# Redesigning a minibinder for a LysR-type protein

Our target was an HTH lysR-type domain-containing protein from Enterobacteriaceae.

Target sequence: MTTSRLHSLDIRLLRAFAVVAEENNISRAAQRLFISQPPLTRHIRHLEAQLGVTLFQRHSKGLILTDAGREVLEMIQPLLVLQNARWRH

Starting binder: SEAELEERRKRRILKRKLIPIMRYVLKQIADEFLRRAPANPGEGDPAYDSQKKKEASKTLRFIAEIEEEIEEEEEEEEEEEEEEEEEEQ

Every structure and binding effect I describe was computed, based on how a model judged the interface, and none was measured.

## K17R/M22Q/T59I

On the binder's first helix, K17 touched the target's L51, and M22 lay against M75, I76 and L79. On its second helix, T59 met the target's P78 and L82.

This variant was predicted to be far less able to bind than our baseline, the starting design. The pose shifted. R17 and Q22 hydrogen-bonded to the target backbone at L51 and M75, but Q22 lost I76, and I59 only grazed L82. Lost hydrophobic packing may have outweighed the new bonds.

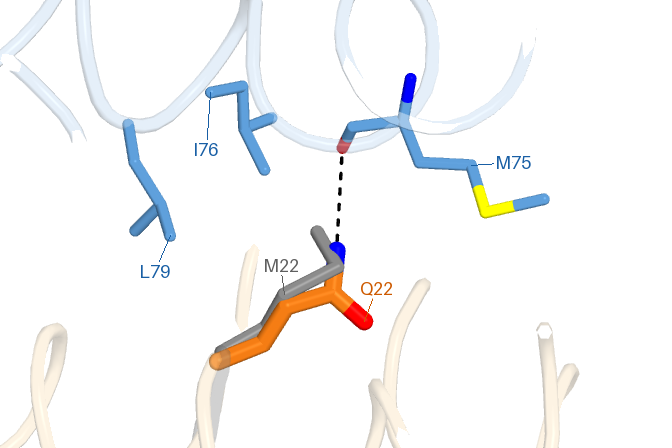
M22Q near the target's M75, I76 and L79, with the old side chain gray, the new one orange and target residues blue. In every panel, a dashed line is a polar contact in that particular model; some don't hold up in repeat predictions, and the text doesn't count them.

## Y24R/R36E/A56D

In the binder's first helix, Y24 hydrogen-bonded to the target's H7 and R36 rested on W87. A56, in the second, brushed L82.

Here the computed binding verdict was strongly favorable, and this candidate became the baseline. In a shifted pose, R24 formed a salt bridge with the target's D10, and E36 formed one with R86. D56 had no steady partner, while the binder's F62 and I63 gained packing on L82. Matching the target's charges probably helped, though I couldn't separate the replacements.

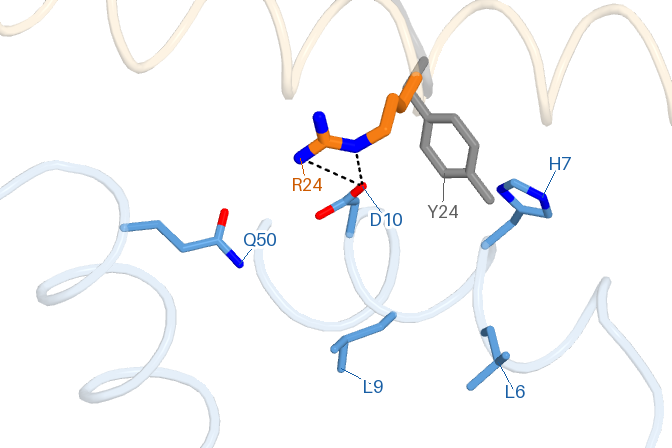
Y24R beside the target's H7, D10 and Q50.

## I29Y/F62Y/I63V

These binder positions all converged on the target's L82: I29 from the first helix, F62 and I63 from the second. F62 also covered V81.

My read of the prediction was a probable loss in affinity. Y29 reached further, to the target's I11, Q83 and R86, but Y62 turned toward M75 and P78, and the shorter V63 lost contact. I suspect that uncovering V81 and L82 cost more than the tyrosines supplied.

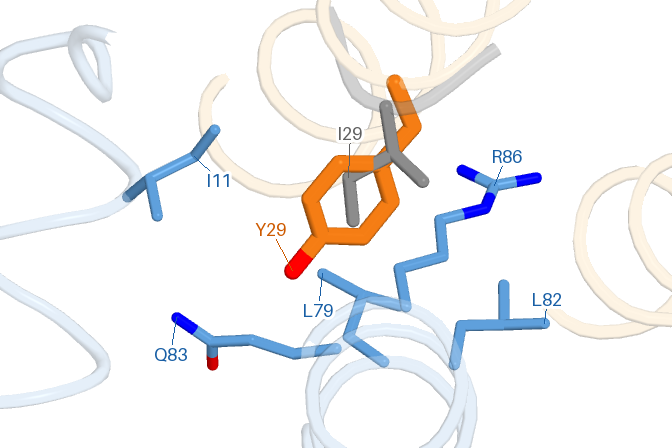
I29Y with the target's I11, L82, Q83 and R86.

## K17R/L18F/F62L

Next came L18, in the binder's first helix, nestled among the target's L51, V72, M75 and I76. Its neighbor K17 touched L51, and F62 covered V81 and L82.

The variant showed greatly reduced binding in the model. R17 bonded to the L51 backbone, and L62 kept only L82. F18 retained leucine's partners, but the binder's K15 and M22 came away from M75 and I76, respectively. Perhaps the ring was too bulky and propped the helix off the surface.

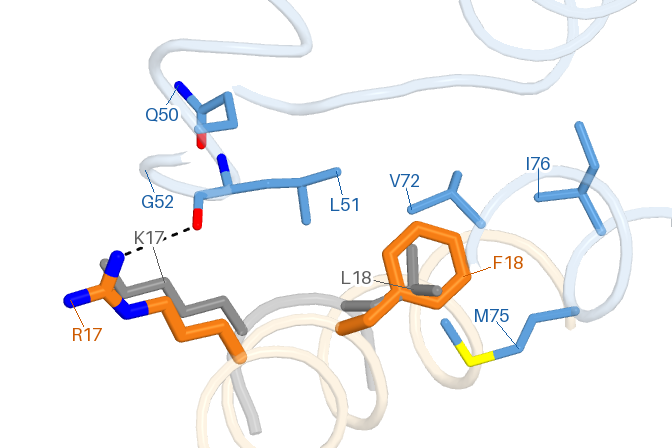
L18F and K17R near the target's L51, V72, M75 and I76.

## K17R/L26M/F62H

In the baseline, the binder's K17 leaned on the target's L51, L26 in the same helix met L79, and F62 lay over V81 and L82.

This candidate was expected to be less able to bind. R17 again found the L51 backbone, and M26 reached both L79 and L82, but H62 let go of V81. A fairly polar histidine may have been a poor cover for that hydrophobic patch.

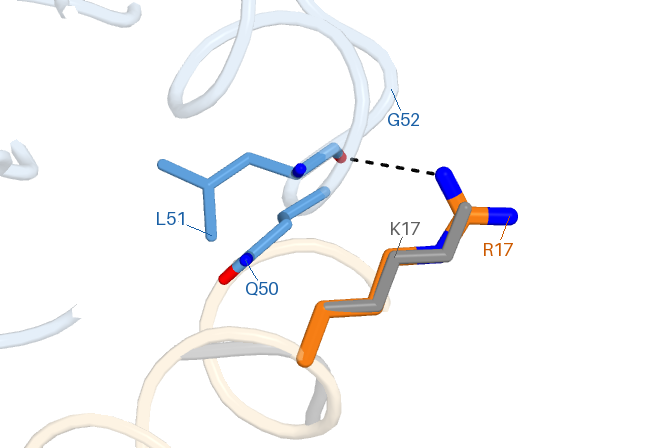
K17R beside the target's Q50, L51 and G52.

## L18N/V25T/E69D

The binder's L18 occupied the hydrophobic hollow around the target's V72. Two turns along, V25 touched D10, I11, L14 and L79, while E69, on the second helix, skimmed P78.

The predicted verdict was strongly unfavorable. The model couldn't place this binder with confidence, so I had no contacts to interpret. Chemically, burying asparagine and threonine against hydrocarbon means shedding water without good hydrogen-bond partners in return, which could explain it.

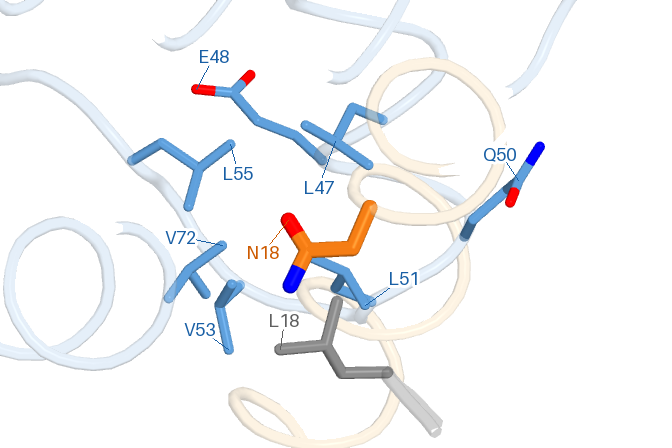
L18N, with the variant overlaid on the earlier design's pose, near the target's L47, L51, V53 and V72.

## I21Y/R24Y/F62A

On the binder's first helix, I21 touched the target's D10, L14 and Q50, and R24 paired with D10. Across on the second, F62 covered V81 and L82.

I read the calculation as a likely drop in affinity. Y21 hydrogen-bonded to the target backbone from L9 to I11, but Y24 found no lasting partner and A62 scarcely reached L82. Those bonds apparently couldn't repay the lost salt bridge and hydrophobic cover.

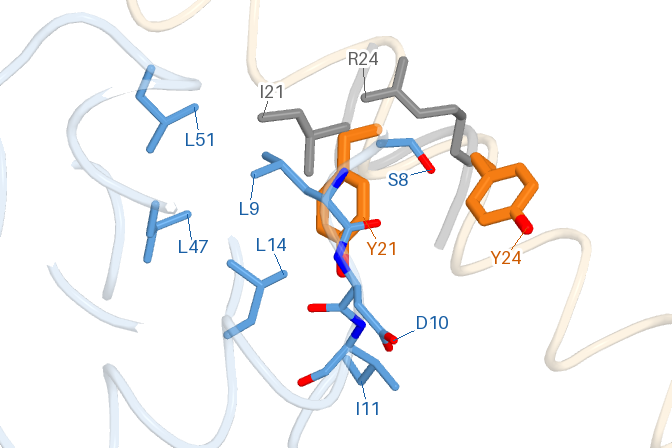
I21Y and R24Y near the target's L9, D10, I11 and L14.

## V25A/F62Q/I66T

The binder's V25 sat against the target's D10, I11, L14 and L79. One turn apart on the second helix, F62 met V81 and L82, and I66 met P78 and L82.

Modelled binding was reduced. A25 kept only D10 and I11, Q62 only L82, and T66 only P78. Each replacement was smaller or more polar, so thinner hydrophobic packing seemed the likely cause.

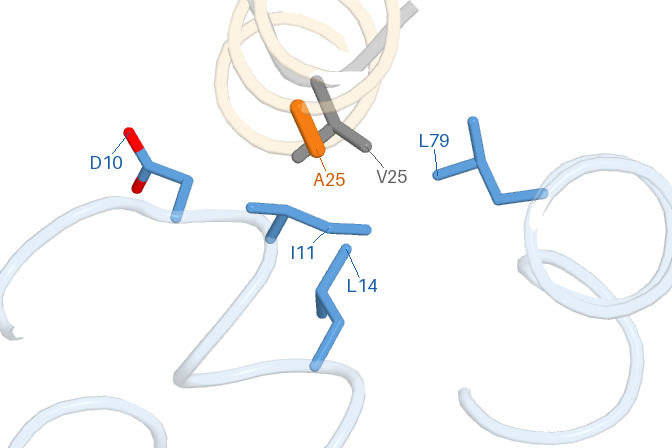
V25A facing the target's D10, I11, L14 and L79.

## K17R/V25A/Q28E

All these replacements fell on the binder's first helix, where K17 touched the target's L51, V25 spanned D10, I11, L14 and L79, and Q28 met I11.

This variant was predicted to be about as able to bind as the baseline, which stayed in place. R17 added its backbone bond, A25 again gave up L14 and L79, and E28 moved to S8. Unless the effects cancelled, K17R and V25A were probably not the main trouble in earlier candidates.

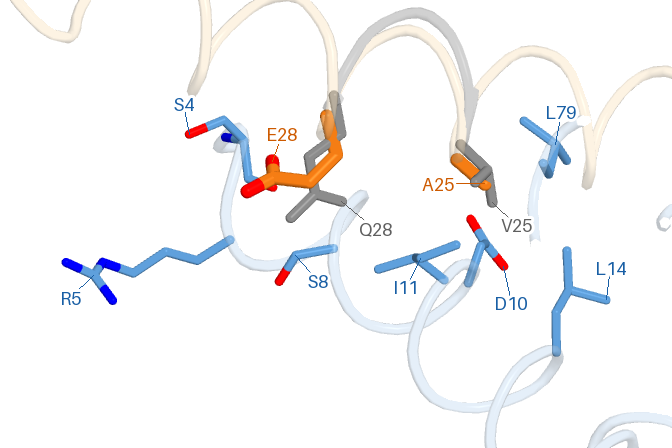
V25A and Q28E near the target's S8, D10, I11 and L79.

## L14F/L18A/F62M

Now consider the binder's own L14, a turn before L18. It touched the target's L51, V53, A68 and V72, while L18 touched L51, V72, M75 and I76. F62 covered V81 and L82.

The computed verdict was heavily against this combination. M62 preserved both partners, but F14 traded A68 for E71, and A18 reached only M75. The binder's K15 and M22 also lost packing. Alanine likely left a cavity that the neighboring ring couldn't fill.

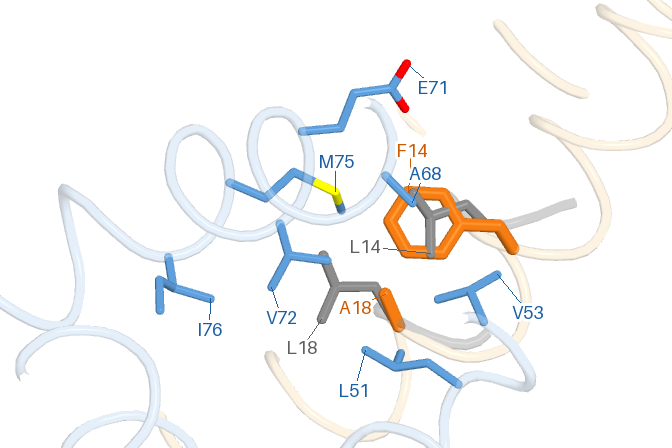
L14F and L18A against the target's L51, V53, V72 and M75.

## L14K/I29Q/I66L

The binder's L14 lay among the target's L51, V53, A68 and V72. Toward the far end of the interface, I29 touched L82, and I66 touched P78 and L82.

My reading of the model was a probable large loss in affinity. No reliable pose emerged. I would first suspect lysine's charge in a hydrophobic site, although glutamine also put a polar group where isoleucine had met L82.

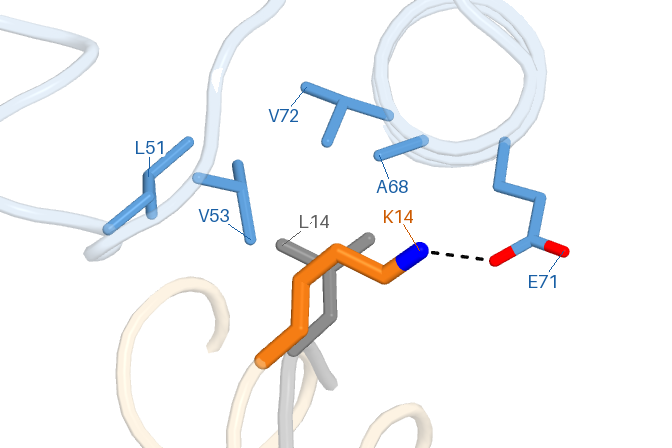
L14K with the target's L51, V53, A68, E71 and V72.

## L18P/I21A/E32G

Along the binder's first helix, L18 filled the hollow beside the target's V72, I21 touched D10, L14 and Q50, and E32 had no consistent partner.

The variant showed much weaker predicted binding. It docked differently, with P18 touching only L51, A21 grazing T3 and L6, and G32 still free. Proline and glycine both tend to destabilize helices, so the scaffold may have suffered along with the packing.

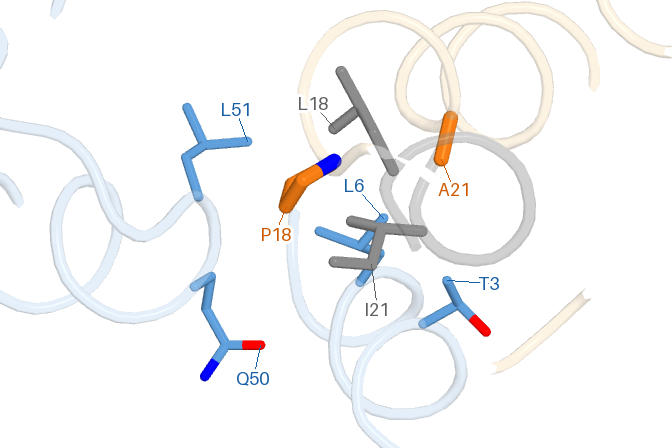
L18P and I21A, with the old binder overlaid on the new pose, near the target's T3, L6, Q50 and L51.

## R11Q/R24K/L26F

Staying on the first helix, the binder's R11 rested on the target's E71, R24 paired with D10, and L26 touched L79.

This candidate was expected to be far less able to bind. Q11 lost contact, though K24 preserved the salt bridge. F26 moved from L79 to L82, and the binder's F62 and I63 lost their hold there. The new ring may have crowded out the second helix.

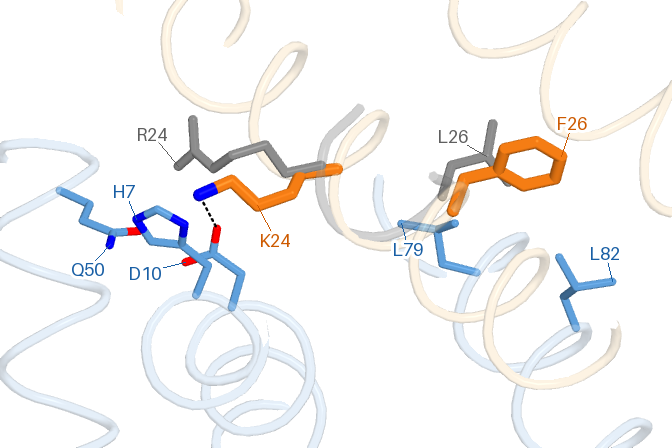
R24K and L26F near the target's D10, L79 and L82.

## L26M/F33W/I63L

The binder's L26 met the target's L79, F33 further along that helix lay on R86, and I63 on the second helix touched L82.

The modelled verdict was again strongly unfavorable. W33 stayed on R86, but M26 hardly reached L79 and L63 disengaged. The binder's I29 and F62 also left L82. Even these conservative replacements seemed to upset the fit around that leucine, though I couldn't say which was responsible.

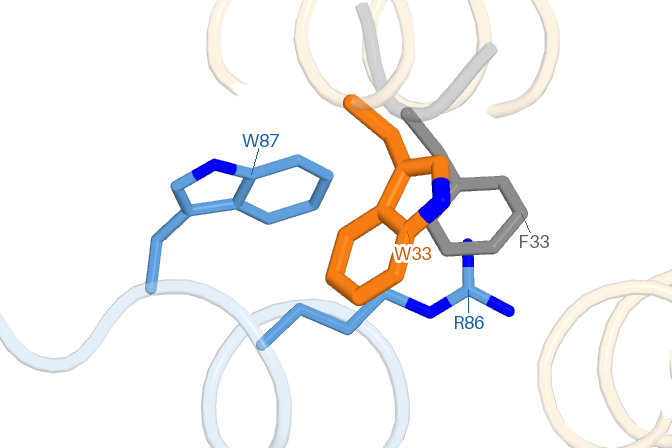
F33W beside the target's R86 and W87.

## M22A/F33L/F62Y

Here the binder's M22 stretched across the target's M75, I76 and L79, F33 lay on R86, and F62 covered V81 and L82.

I took the prediction to mean a steep fall in affinity. Y62 kept both partners this time, but A22 only brushed L79 and L33 lost R86. The binder's E7 also came near the target's like-charged D67. Shrinking the first-helix side chains probably removed too much packing.

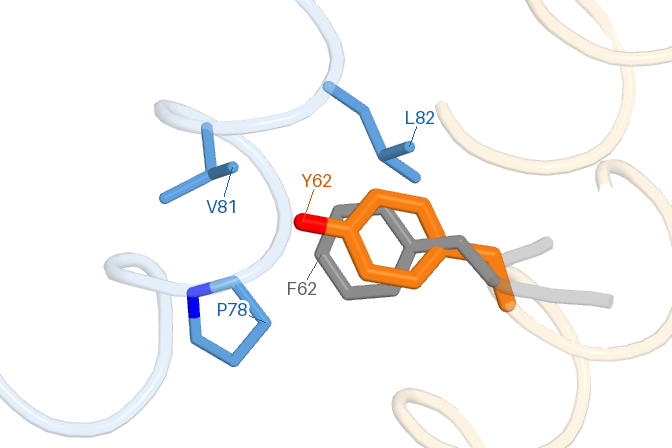
F62Y over the target's P78, V81 and L82.

## R11Y/I21M/L26Y

Before these first-helix replacements, the binder's R11 touched the target's E71, I21 touched D10, L14 and Q50, and L26 touched L79.

Computed binding was sharply reduced. Y11 added A68, and M21 reached L13 and L47. But Y26 swapped L79 for L82, while the binder's F62 and I63 came off L82. We had seen that pattern with phenylalanine, strengthening my suspicion that a ring at 26 intruded on its neighbors.

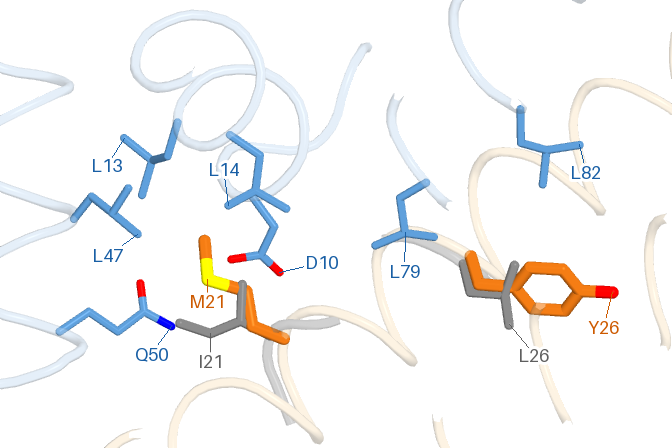
I21M and L26Y near the target's L13, L14, L47, L79 and L82.

## M22Q/V25A/F62M

The binder's M22 covered the target's M75, I76 and L79, with V25 a turn away on D10, I11, L14 and L79. F62 held V81 and L82.

This variant was predicted to be roughly as able to bind, and the baseline stood. Q22 kept I76 and L79, A25 kept D10 and I11, and M62 kept both partners. The binder's R24 and Q28 gained hydrogen bonds to Q50 and the I11 backbone. These may have offset the lost packing, and glutamine's length perhaps let it stand in for methionine.

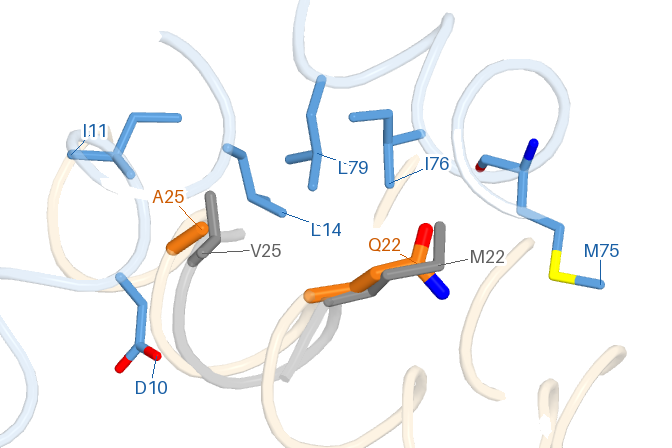
V25A and M22Q facing the target's D10, I11, I76 and L79.

## K15W/L18D/Q28R

On the binder's first helix, K15 lay along the target's M75, L18 sat among L51, V72, M75 and I76, and Q28 touched I11.

The computed verdict was strongly negative. The binder took a different pose: W15 skimmed E71, D18 touched only V53, and R28 hydrogen-bonded to the backbone of L6 and L9. The cost of burying aspartate's charge plausibly drove the helix from its hydrophobic seat.

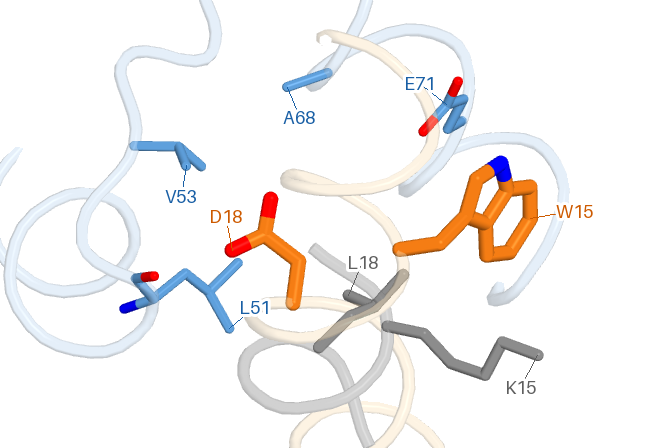
L18D and K15W, with the old binder overlaid on the new pose, near the target's L51, V53, A68 and E71.

## I29L/F62M/E69M

The binder's I29 touched the target's L82 from the first helix. On the second, F62 covered V81 and L82, and E69 only grazed P78.

My read of the prediction was a probable gain in affinity, and this became the baseline. L29 added W87, M62 added A85, and M69 settled onto P78. The binder's F33 and E36 also engaged W87, and E55's backbone bonded to R86. Broader coverage of this target helix likely helped, though no single replacement could take the credit.

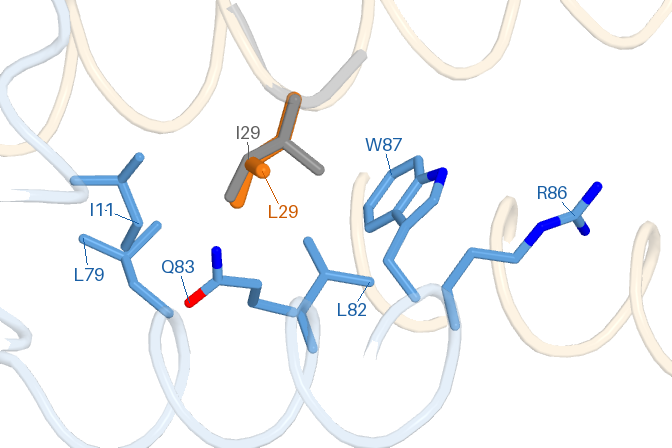
I29L near the target's L79, L82, R86 and W87.

## What this target wanted from a binder

The best design carried Y24R/R36E/A56D and I29L/F62M/E69M. It had a confidently modelled interface and was predicted to bind far better than the start.

Final binder: SEAELEERRKRRILKRKLIPIMRRVLKQLADEFLREAPANPGEGDPAYDSQKKKEDSKTLRMIAEIEEMIEEEEEEEEEEEEEEEEEEQ

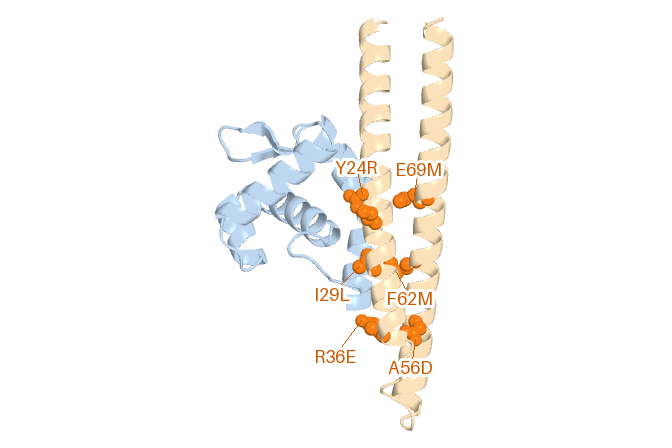
The whole final complex, with the target pale blue, the binder pale orange and side chains that differ from the start as orange spheres.

With the caution that replacements always came in groups, the predictions favored leucines at binder positions 14 and 18, against the target's hydrophobic surface around L51 and V72. They favored a long side chain at 22 and leucine at 26, beside L79. Along the target's P78 to W87, they favored L29 and F33 from the first helix, and M62, I63, I66 and M69 from the second. Positions 17 and 25 appeared more forgiving.

Acidic side chains suited the target's R86, which formed salt bridges with the binder's E36 and D56 in the final model. R24 had paired with the target's D10 earlier, but that bridge was absent at the end, so I wouldn't call it essential.

The predictions argued against moving away from leucine at 14 or 18, putting rings at 26, and using small or polar residues at 62. Above all, they favored keeping the target's hydrophobic surface covered, since new hydrogen bonds seldom appeared to make up for exposing it.